# Editing an antibody Fv against a DUF3253 domain-containing protein

The target is a bacterial DUF3253 domain-containing protein: MTVAARETALALLASRSPDATVCPSEVARAIAPKEAWRDAMPLVHAAIDGLVEEGQVRLSWKGRPLAVRDGPYRIGRATPPS

The starting Fv, numbered sequentially along each chain: VH: QVQLQESGPGLVAPSQSLSITCTVSGFSLTYLGVNWVRQPPGKGLEWLGMIKIEGDTSYNSALKSRLSISKDNSKSQVFLKMNSLHTDDTARYYCARVGAGGFDYWGQGTTLTVSS VL: DIVLTQSPASLSASVGETVTITCRASGNINNNLAWYQQKQGKSPQLLVYYASTLADGVPSRFSGSGSGTQYSLKINSLQPDDFGSYYCQHGWGGPSTFGGGTKLEIK

A model of the two together, with the target as the first chain:
């Protein structure tokens, strides 16, 4: 499940424009059953924390970068494609 | 589960246009983008372009003037058009889904022959 | 535009050997590099992404490495099923390009 959340987040980002962001609930809804996607949220958060540590994604809220995940966030690309 | 399947004309005369359809299942075009790649006989892979979920496209810069990619989300179809065909455009044409860091699912491809 | 140069263009090796295929980028690509295997008559299959992360279901005898402009795919303990062509790719999430390919033949 953590691998699925990680890969799904990266695939969703690659499917959008370089400046676009992804909501963590979009990742959860993509990997979990429709009626249980909220149960996947802790796993999604852990997977995103790993991607941040690896430098593959950045976090923001309302267009502003976040140094620490505390509260709501959006997931963005760390390095735009050339 | 995840499937992509290309469908095209097979044989086309030079100077005419190519139209190929990629039909997808097991995922939604509202969530994941699709790429087009071709491979001439005995040669390597060449990226042609992609379409993103919002409809934005990007193209191989050498071919951009001849290419157009579009989609119909409700039909689960992505379309590739290429104008002003040459015999050098003879190739197997693939559609492939965007995945993490690469293209994780590919169609079987469809062969286009450009010949008089 | 980034150009990817693969080497060697072809190689032959025996079952049980270890082989290494290289991919050099014309500029820094920050690990935005994938590797694919294509068996004759088949579609390409993703092996590695982000330079060193194995795709799901890929045997651990495959490994990717490198950074900056220099990247490698290593196949340990070569199996008969490993013959075919290998391609590197840059540009995940945007305009993309492939290397010229490496044909691996089993002796």
């Amino acid at each position: 499940m953590t691998v699925a959340a990680r890969e799904t987040a990266l695939a969703l980002l690659a499917s959008r424009s370089p400046d676009a962001t992804v909501c963590p609930s979009e990742v959860a809804r993509a990997i979990a059953p429709k009626e249980a996607w909220r149960d996947a949220m802790p796993l999604v958060h852990a997977a995103i924390d790993g991607l941040v540590e690896e430098g593959q994604v950045r976090l923001s809220w309302k267009g502003r970068p976040l140094a620490v995940r505390d509260g709501p966030y959006r997931i963005g690309r760390a390095t735009p494609p050339s | 589960q995840v499937q992509l399947q290309e469908s095209g004309p097979g044989l086309v005369a030079p100077s005419q246009s190519l139209s190929i359809t990629c039909t997808v299942s097991g995922f939604s075009l509202t969530y994941l983008g699709v790429n087009w790649v071709r491979q001439p006989p005995g040669k390597g892979l060449e990226w042609l372009g992609m379409i993103k979920i919002e409809g934005d496209t990007s193209y191989n810069s050498a071919l951009k003037s001849r290419l157009s990619i579009s989609k119909d989300n409700s039909k689960s179809q992505v379309f590739l058009k290429m104008n002003s065909l040459h015999t050098d455009d003879t190739a197997r044409y693939y559609c492939a889904r965007v995945g993490a860091g690469g293209f994780d699912y590919w169609g079987q491809g469809t062969t286009l022959t450009v010949s008089s | 535009d980034i150009v990817l140069t693969q080497s060697p263009a072809s190689l032959s090796a025996s079952v049980g050997e270890t082989v290494t295929i290289t991919c050099r980028a014309s500029g820094n690509i920050n690990n935005n590099l994938a590797w694919y295997q294509q068996k004759q008559g088949k579609s390409p299959q993703l092996l590695v992404y982000y330079a060193s992360t194995l795709a799901d279901g890929v045997p651990s005898r495959f490994s990717g490495s490198g950074s900056g402009t220099q990247y490698s795919l290593k196949i340990n303990s070569l199996q008969p099923d490993d013959f075919g062509s290998y391609y590197c790719q840059h540009g995940w999430g945007g305009p993309s390009t492939f290397g010229g390919g490496t044909k691996l033949e089993i002796k």

All structures and binding effects described here are predicted by computation, and none has been measured in a laboratory.

## Heavy position 52 and the light CDRs

The first variant changes K to Y at position 52 of the heavy chain, in CDR-H2. The lysine lies against target S15 and R16 and hydrogen-bonds to the R16 backbone, with its positive charge close to target R77.

Predicted affinity rises sharply, and this variant becomes the baseline. The tyrosine gives up the hydrogen bond but extends along target S15, R16 and S17, while heavy D56 gains a hydrogen bond to S17. A broad, neutral ring probably covers this loop better, and it also removes a likely repulsion from R77.

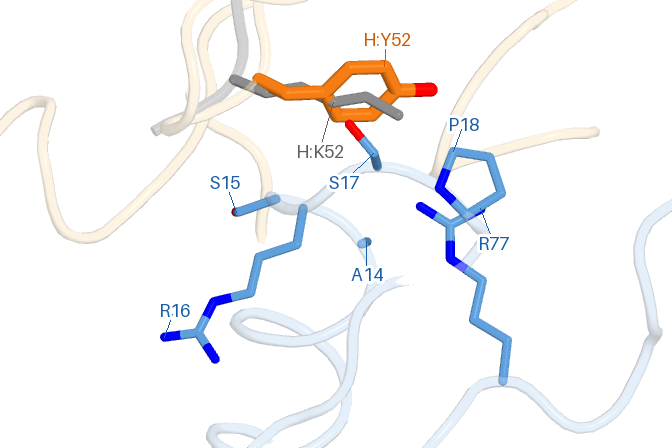
Heavy K52Y beside target S15, R16, S17 and R77, with the old side chain in gray, the new one in orange and target residues in blue. The close-ups each come from a single predicted structure, whose polar contacts are dashed; a bond that most other predictions lack is treated as absent in the text.

Next come Y to Q at heavy position 52 and W to V at light position 92. The tyrosine covers target S15 to S17, and the tryptophan, in CDR-L3, rests on target L10 and A14.

The pair is predicted to be harmful, so the baseline stands. Heavy Q52 hydrogen-bonds to the target R16 backbone, as lysine did, but no longer reaches S17, and light V92 makes no lasting contact. Heavy I53 also loses its packing against S15, and heavy D56 its bond to S17. Lost aromatic surface at either edited site could be responsible.

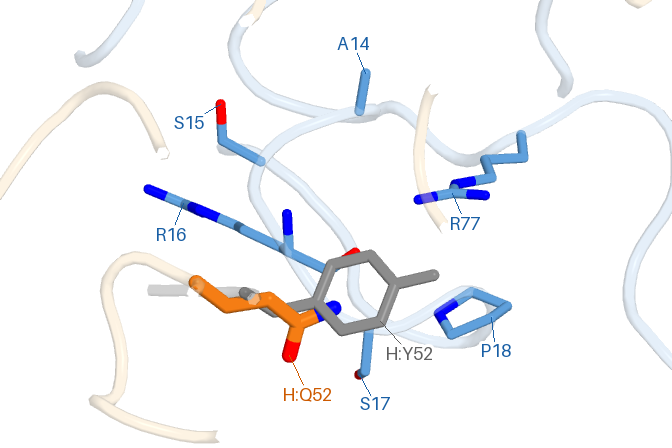
Heavy Y52Q with target S15, R16, S17 and R77.

Another variant pairs Y to L at heavy position 52 with A to E at heavy position 100. The tyrosine again starts on target S15 to S17, while the alanine, in CDR-H3, sits against target E7 and L10.

Predicted affinity falls steeply, and both edits are dropped. The complex cannot be modelled with confidence, so there are no new contacts to read. A glutamate beside target E7 could bring both crowding and charge repulsion, but losing the ring at heavy 52 may matter too.

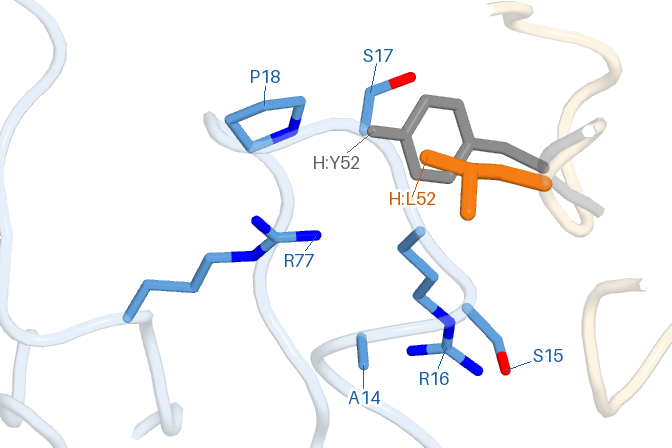
Heavy Y52L near target S15, R16 and S17, with the variant superimposed on the baseline pose.

On the light chain, N to Y at position 32 comes with W to Y at position 92. The asparagine, in CDR-L1, has no consistent contact with the target, and the tryptophan lies on target L10 and A14.

Together they are predicted to be helpful, and both join heavy Y52 in the baseline. Light Y92 stays against target A14 and hydrogen-bonds to the L10 backbone, while light Y32 just grazes target G55, Q56 and A78. Either the new bond or the longer reach at position 32 might help, and this variant alone cannot separate them.

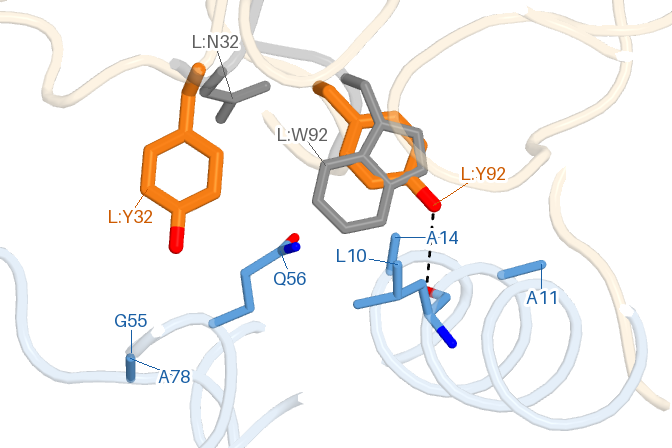
Light W92Y and N32Y among target L10, A14, G55, Q56 and A78.

## CDR-L2 and CDR-H3

The next edit is T to N at light position 53, where the threonine only brushes target R6.

It is predicted to be harmless, but with no gain it is not kept. The asparagine brushes R6 in the same way, which suggests that one small polar residue serves as well as the other at this edge.

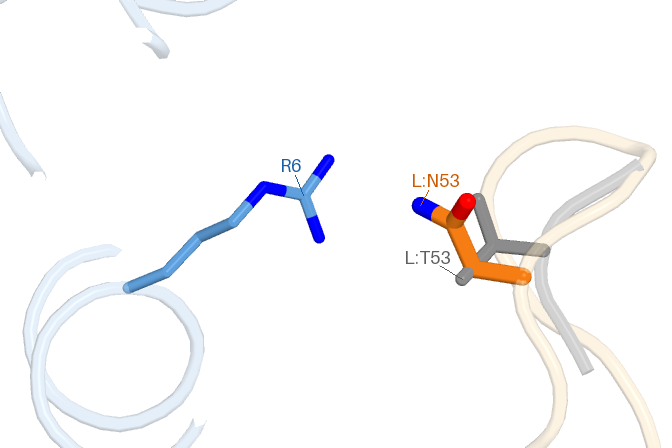
Light T53N next to target R6.

In CDR-H3, F to L at heavy position 103 replaces a residue that has no steady hold on the target.

Predicted affinity stays about level, and the baseline keeps its phenylalanine. The leucine makes no regular contact either. Elsewhere, heavy Y52 picks up target P18 and heavy Y31 lets go of target L12. Position 103 probably supports the antibody's own structure, a job that another hydrophobic residue can do.

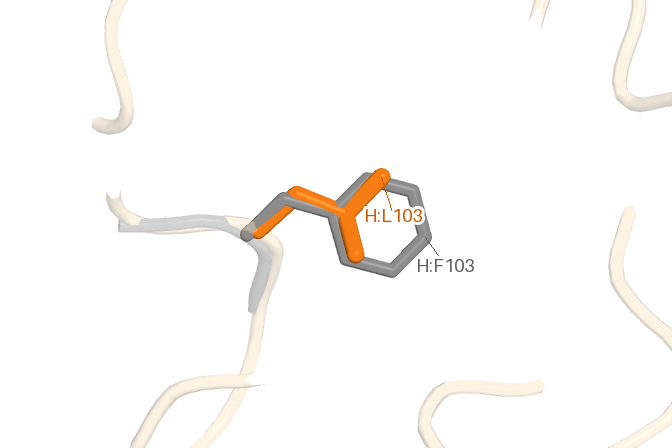
Heavy F103L, with no target residue near enough to be drawn.

The same loop then takes A to Y at heavy position 100, where the methyl group fits against target E7 and L10.

This edit is predicted to be very harmful and is discarded. The tyrosine touches target E7 and T8 but leaves L10. Heavy Y31 loses target L12, while heavy Y52 gains target P18 and light Y32 hydrogen-bonds to target Q56, evidently without making up the loss. The likely problem is too little room against the target helix, which would also fit the earlier variant carrying glutamate here.

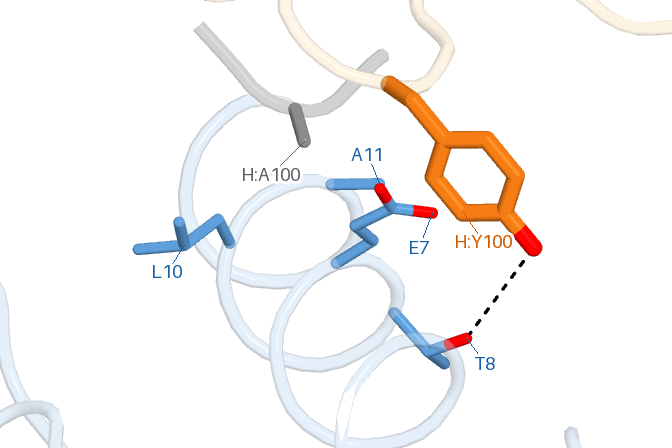
Heavy A100Y against target E7, T8, L10 and A11.

## CDR-H2 and the target loop

I to V at heavy position 53 alters a residue that nestles against target S15 and R16 and forms a backbone-to-backbone hydrogen bond with S15.

The edit is predicted to be harmless, and the baseline stays as it is. Valine preserves the bond and the packing, and heavy V98 adds a contact with target S15. Both isoleucine and valine branch at the beta carbon, so the shape near the backbone may matter more than isoleucine's extra carbon.

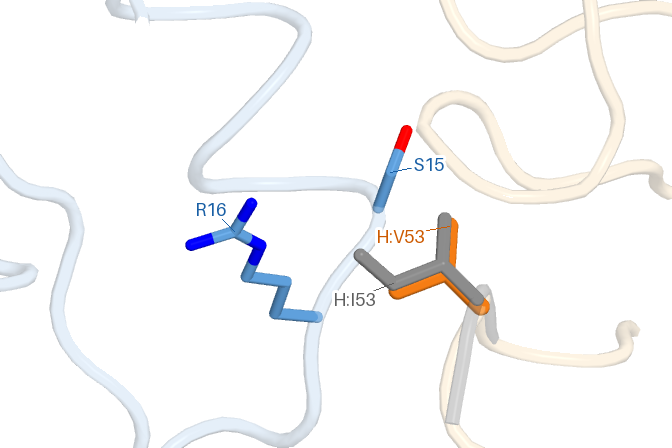
Heavy I53V with target S15 and R16.

Next door is E to N at heavy position 54. The glutamate leans on target R16 and hydrogen-bonds to the S17 backbone.

Predicted affinity hardly moves, and the edit is not adopted. The asparagine has no stable contact and heavy D56 loses its bond to target S17, while light Y92 gains a contact with target R77. The lost bonds seem to be worth little, perhaps because water can satisfy these polar groups equally well.

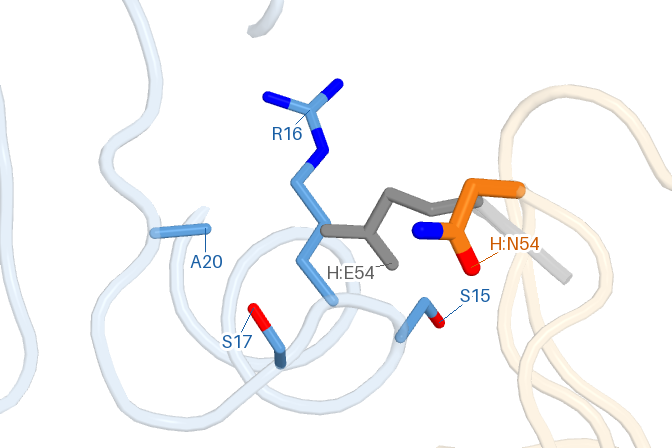
Heavy E54N near target R16, S17 and A20.

## CDR-L1, CDR-L3 and CDR-H1

N to M at light position 30 changes the residue resting on target P81.

This is predicted to be harmless, and asparagine stays in the baseline. Methionine rests on the same proline. A greasier side chain probably adds little here because P81, near the end of the target chain, offers only a small patch to bury.

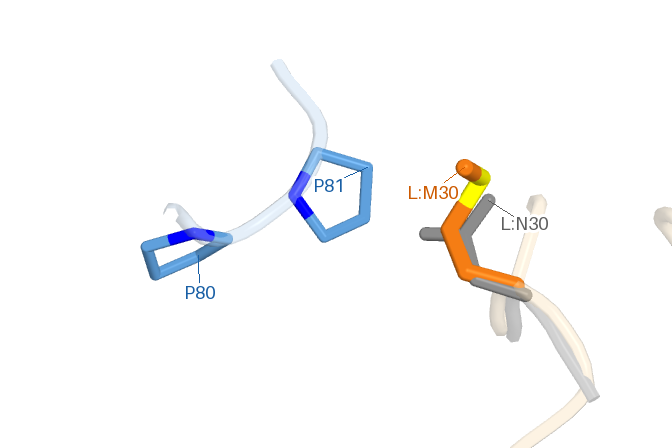
Light N30M beside target P80 and P81.

Y to W at light position 92 restores the starting residue while keeping light Y32. The tyrosine touches target A14 and hydrogen-bonds to the L10 backbone.

Predicted affinity is essentially unchanged, so tyrosine remains. Tryptophan spreads over target L10, L13, A14 and R77, and its backbone hydrogen-bonds to R77. Wider packing may offset the lost bond to L10. Since either ring serves, the earlier light-chain gain probably comes mainly from Y32, although its faint contacts do not explain why.

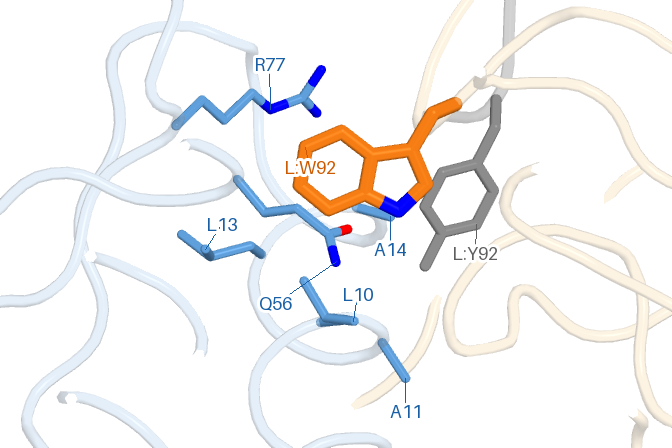
Light Y92W with target L10, L13, A14 and R77.

The following variant combines Y to A at heavy position 31 with G to A at light position 93. The tyrosine lies against target L12, and the glycine backbone hydrogen-bonds to target R77.

The combination is predicted to be harmless, and neither edit is carried forward. Heavy A31 only skims target L12 and S15. Light A93 trades the R77 bond for contact with target A14, and light Y92 loses its bond to the L10 backbone. These interactions may be dispensable, though a gain from one edit could be masking a loss from the other.

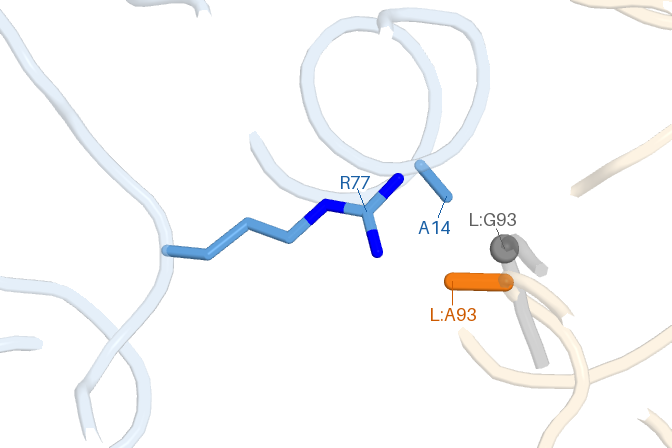
Light G93A with target A14 and R77.

## The heavy-chain loops around target S15

Here L to W at heavy position 32 accompanies D to E at heavy position 56. The leucine sits against target A11 and L12, and the aspartate hydrogen-bonds to target S17.

Predicted affinity falls, and the baseline holds. Heavy W32 keeps A11 but loses L12, heavy E56 still bonds to S17, and heavy V98 gains target S15. A poor fit of the bulky ring against the helix is plausible, but the longer, more flexible glutamate cannot be ruled out.

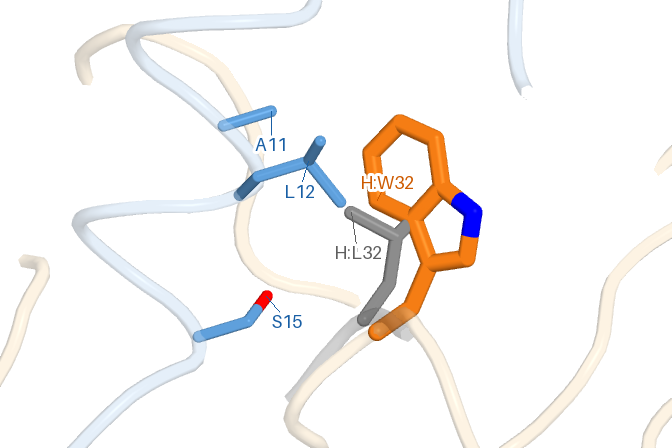
Heavy L32W against target A11, L12 and S15.

I to D at heavy position 53 is tried with G to T at heavy position 99. The isoleucine contacts target S15 and R16 and makes the backbone bond to S15, while the glycine lightly touches target A11.

These edits are predicted to be strongly harmful and are set aside. No reliable binding arrangement emerges, so any explanation is tentative. Aspartate may put a charge where hydrophobic packing is needed, and threonine may crowd A11 or strain a loop that relies on glycine.

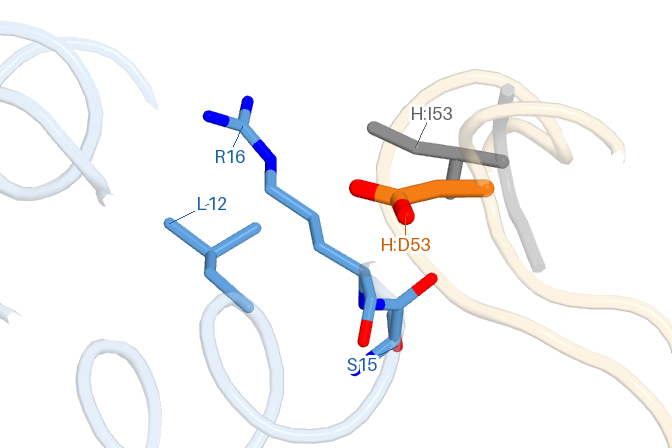
Heavy I53D near target L12, S15 and R16, with the variant overlaid on the baseline pose.

Another heavy-chain pair is I to L at position 53 and E to L at position 54. Both original residues touch target R16, with the isoleucine also packed and backbone-bonded to S15 and the glutamate bonded to the S17 backbone.

Predicted affinity falls a long way, and the baseline is retained. The antibody shifts on the target: heavy L53 holds on to S15 but loses R16, and heavy L54 has no persistent contact. Valine at 53 and asparagine at 54 are each tolerated, so the cause could be the loss of beta branching, a hydrophobic residue at a polar site, or both.

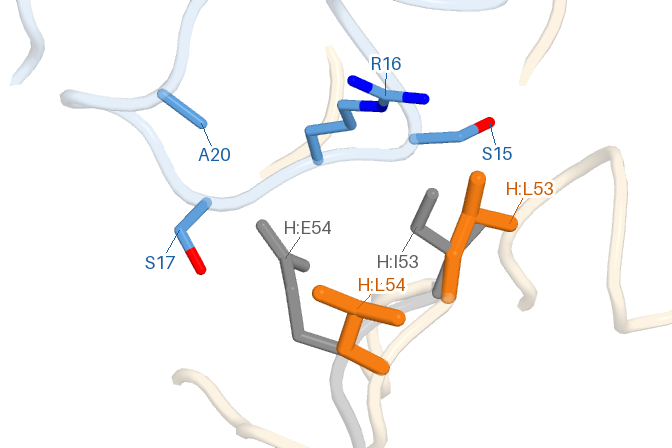
Heavy I53L and E54L with target S15, R16, S17 and A20.

## What this target wants from a binder

The best design carries K to Y at heavy position 52, N to Y at light position 32 and W to Y at light position 92. Its interface is modelled with confidence, and its predicted affinity is far above that of the starting Fv.

Its sequence is: VH: QVQLQESGPGLVAPSQSLSITCTVSGFSLTYLGVNWVRQPPGKGLEWLGMIYIEGDTSYNSALKSRLSISKDNSKSQVFLKMNSLHTDDTARYYCARVGAGGFDYWGQGTTLTVSS VL: DIVLTQSPASLSASVGETVTITCRASGNINNYLAWYQQKQGKSPQLLVYYASTLADGVPSRFSGSGSGTQYSLKINSLQPDDFGSYYCQHGYGGPSTFGGGTKLEIK

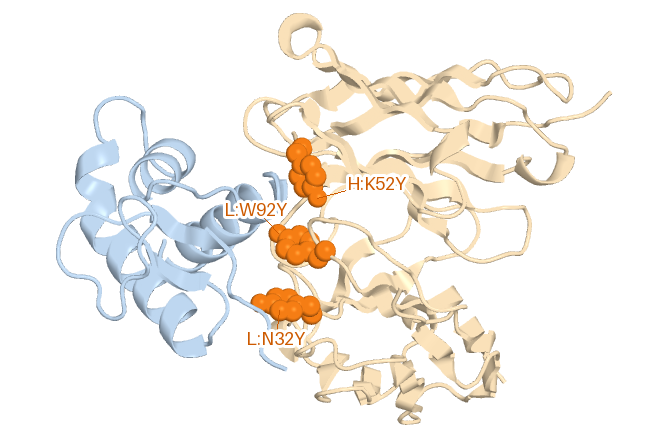
The whole final complex, with the target in pale blue, the binder in pale orange and the side chains that differ from the start as orange spheres.

The predictions favor a binder that follows the target's first helix into the loop at S15 to S17. The clearest preference is for tyrosine at heavy 52, lying along that loop without a positive charge near target R77. Beside it, heavy 53 suits a beta-branched hydrophobic residue, isoleucine or valine. The backbones of heavy 53 and heavy G33 hydrogen-bond to target S15.

Along the helix, the predictions favor a small alanine at heavy 100 against target E7 and L10, and either tyrosine or tryptophan at light 92 over target A14. Tyrosine appears preferable to asparagine at light 32. Light Y49 bonds to target R6 and E7, light Y50 meets target Q56 and heavy V98 meets target A14, though these positions are untested.

Light 30 and 53 and heavy 54 and 103 each accept a replacement with little predicted effect. The clearest thing to avoid is bulk at heavy 100. Evidence from paired edits also argues, less firmly, against an acid there, against removing the rings at heavy 52 and light 92, and against combining changes that disturb the close fit of heavy L32, I53 or G99 with the target.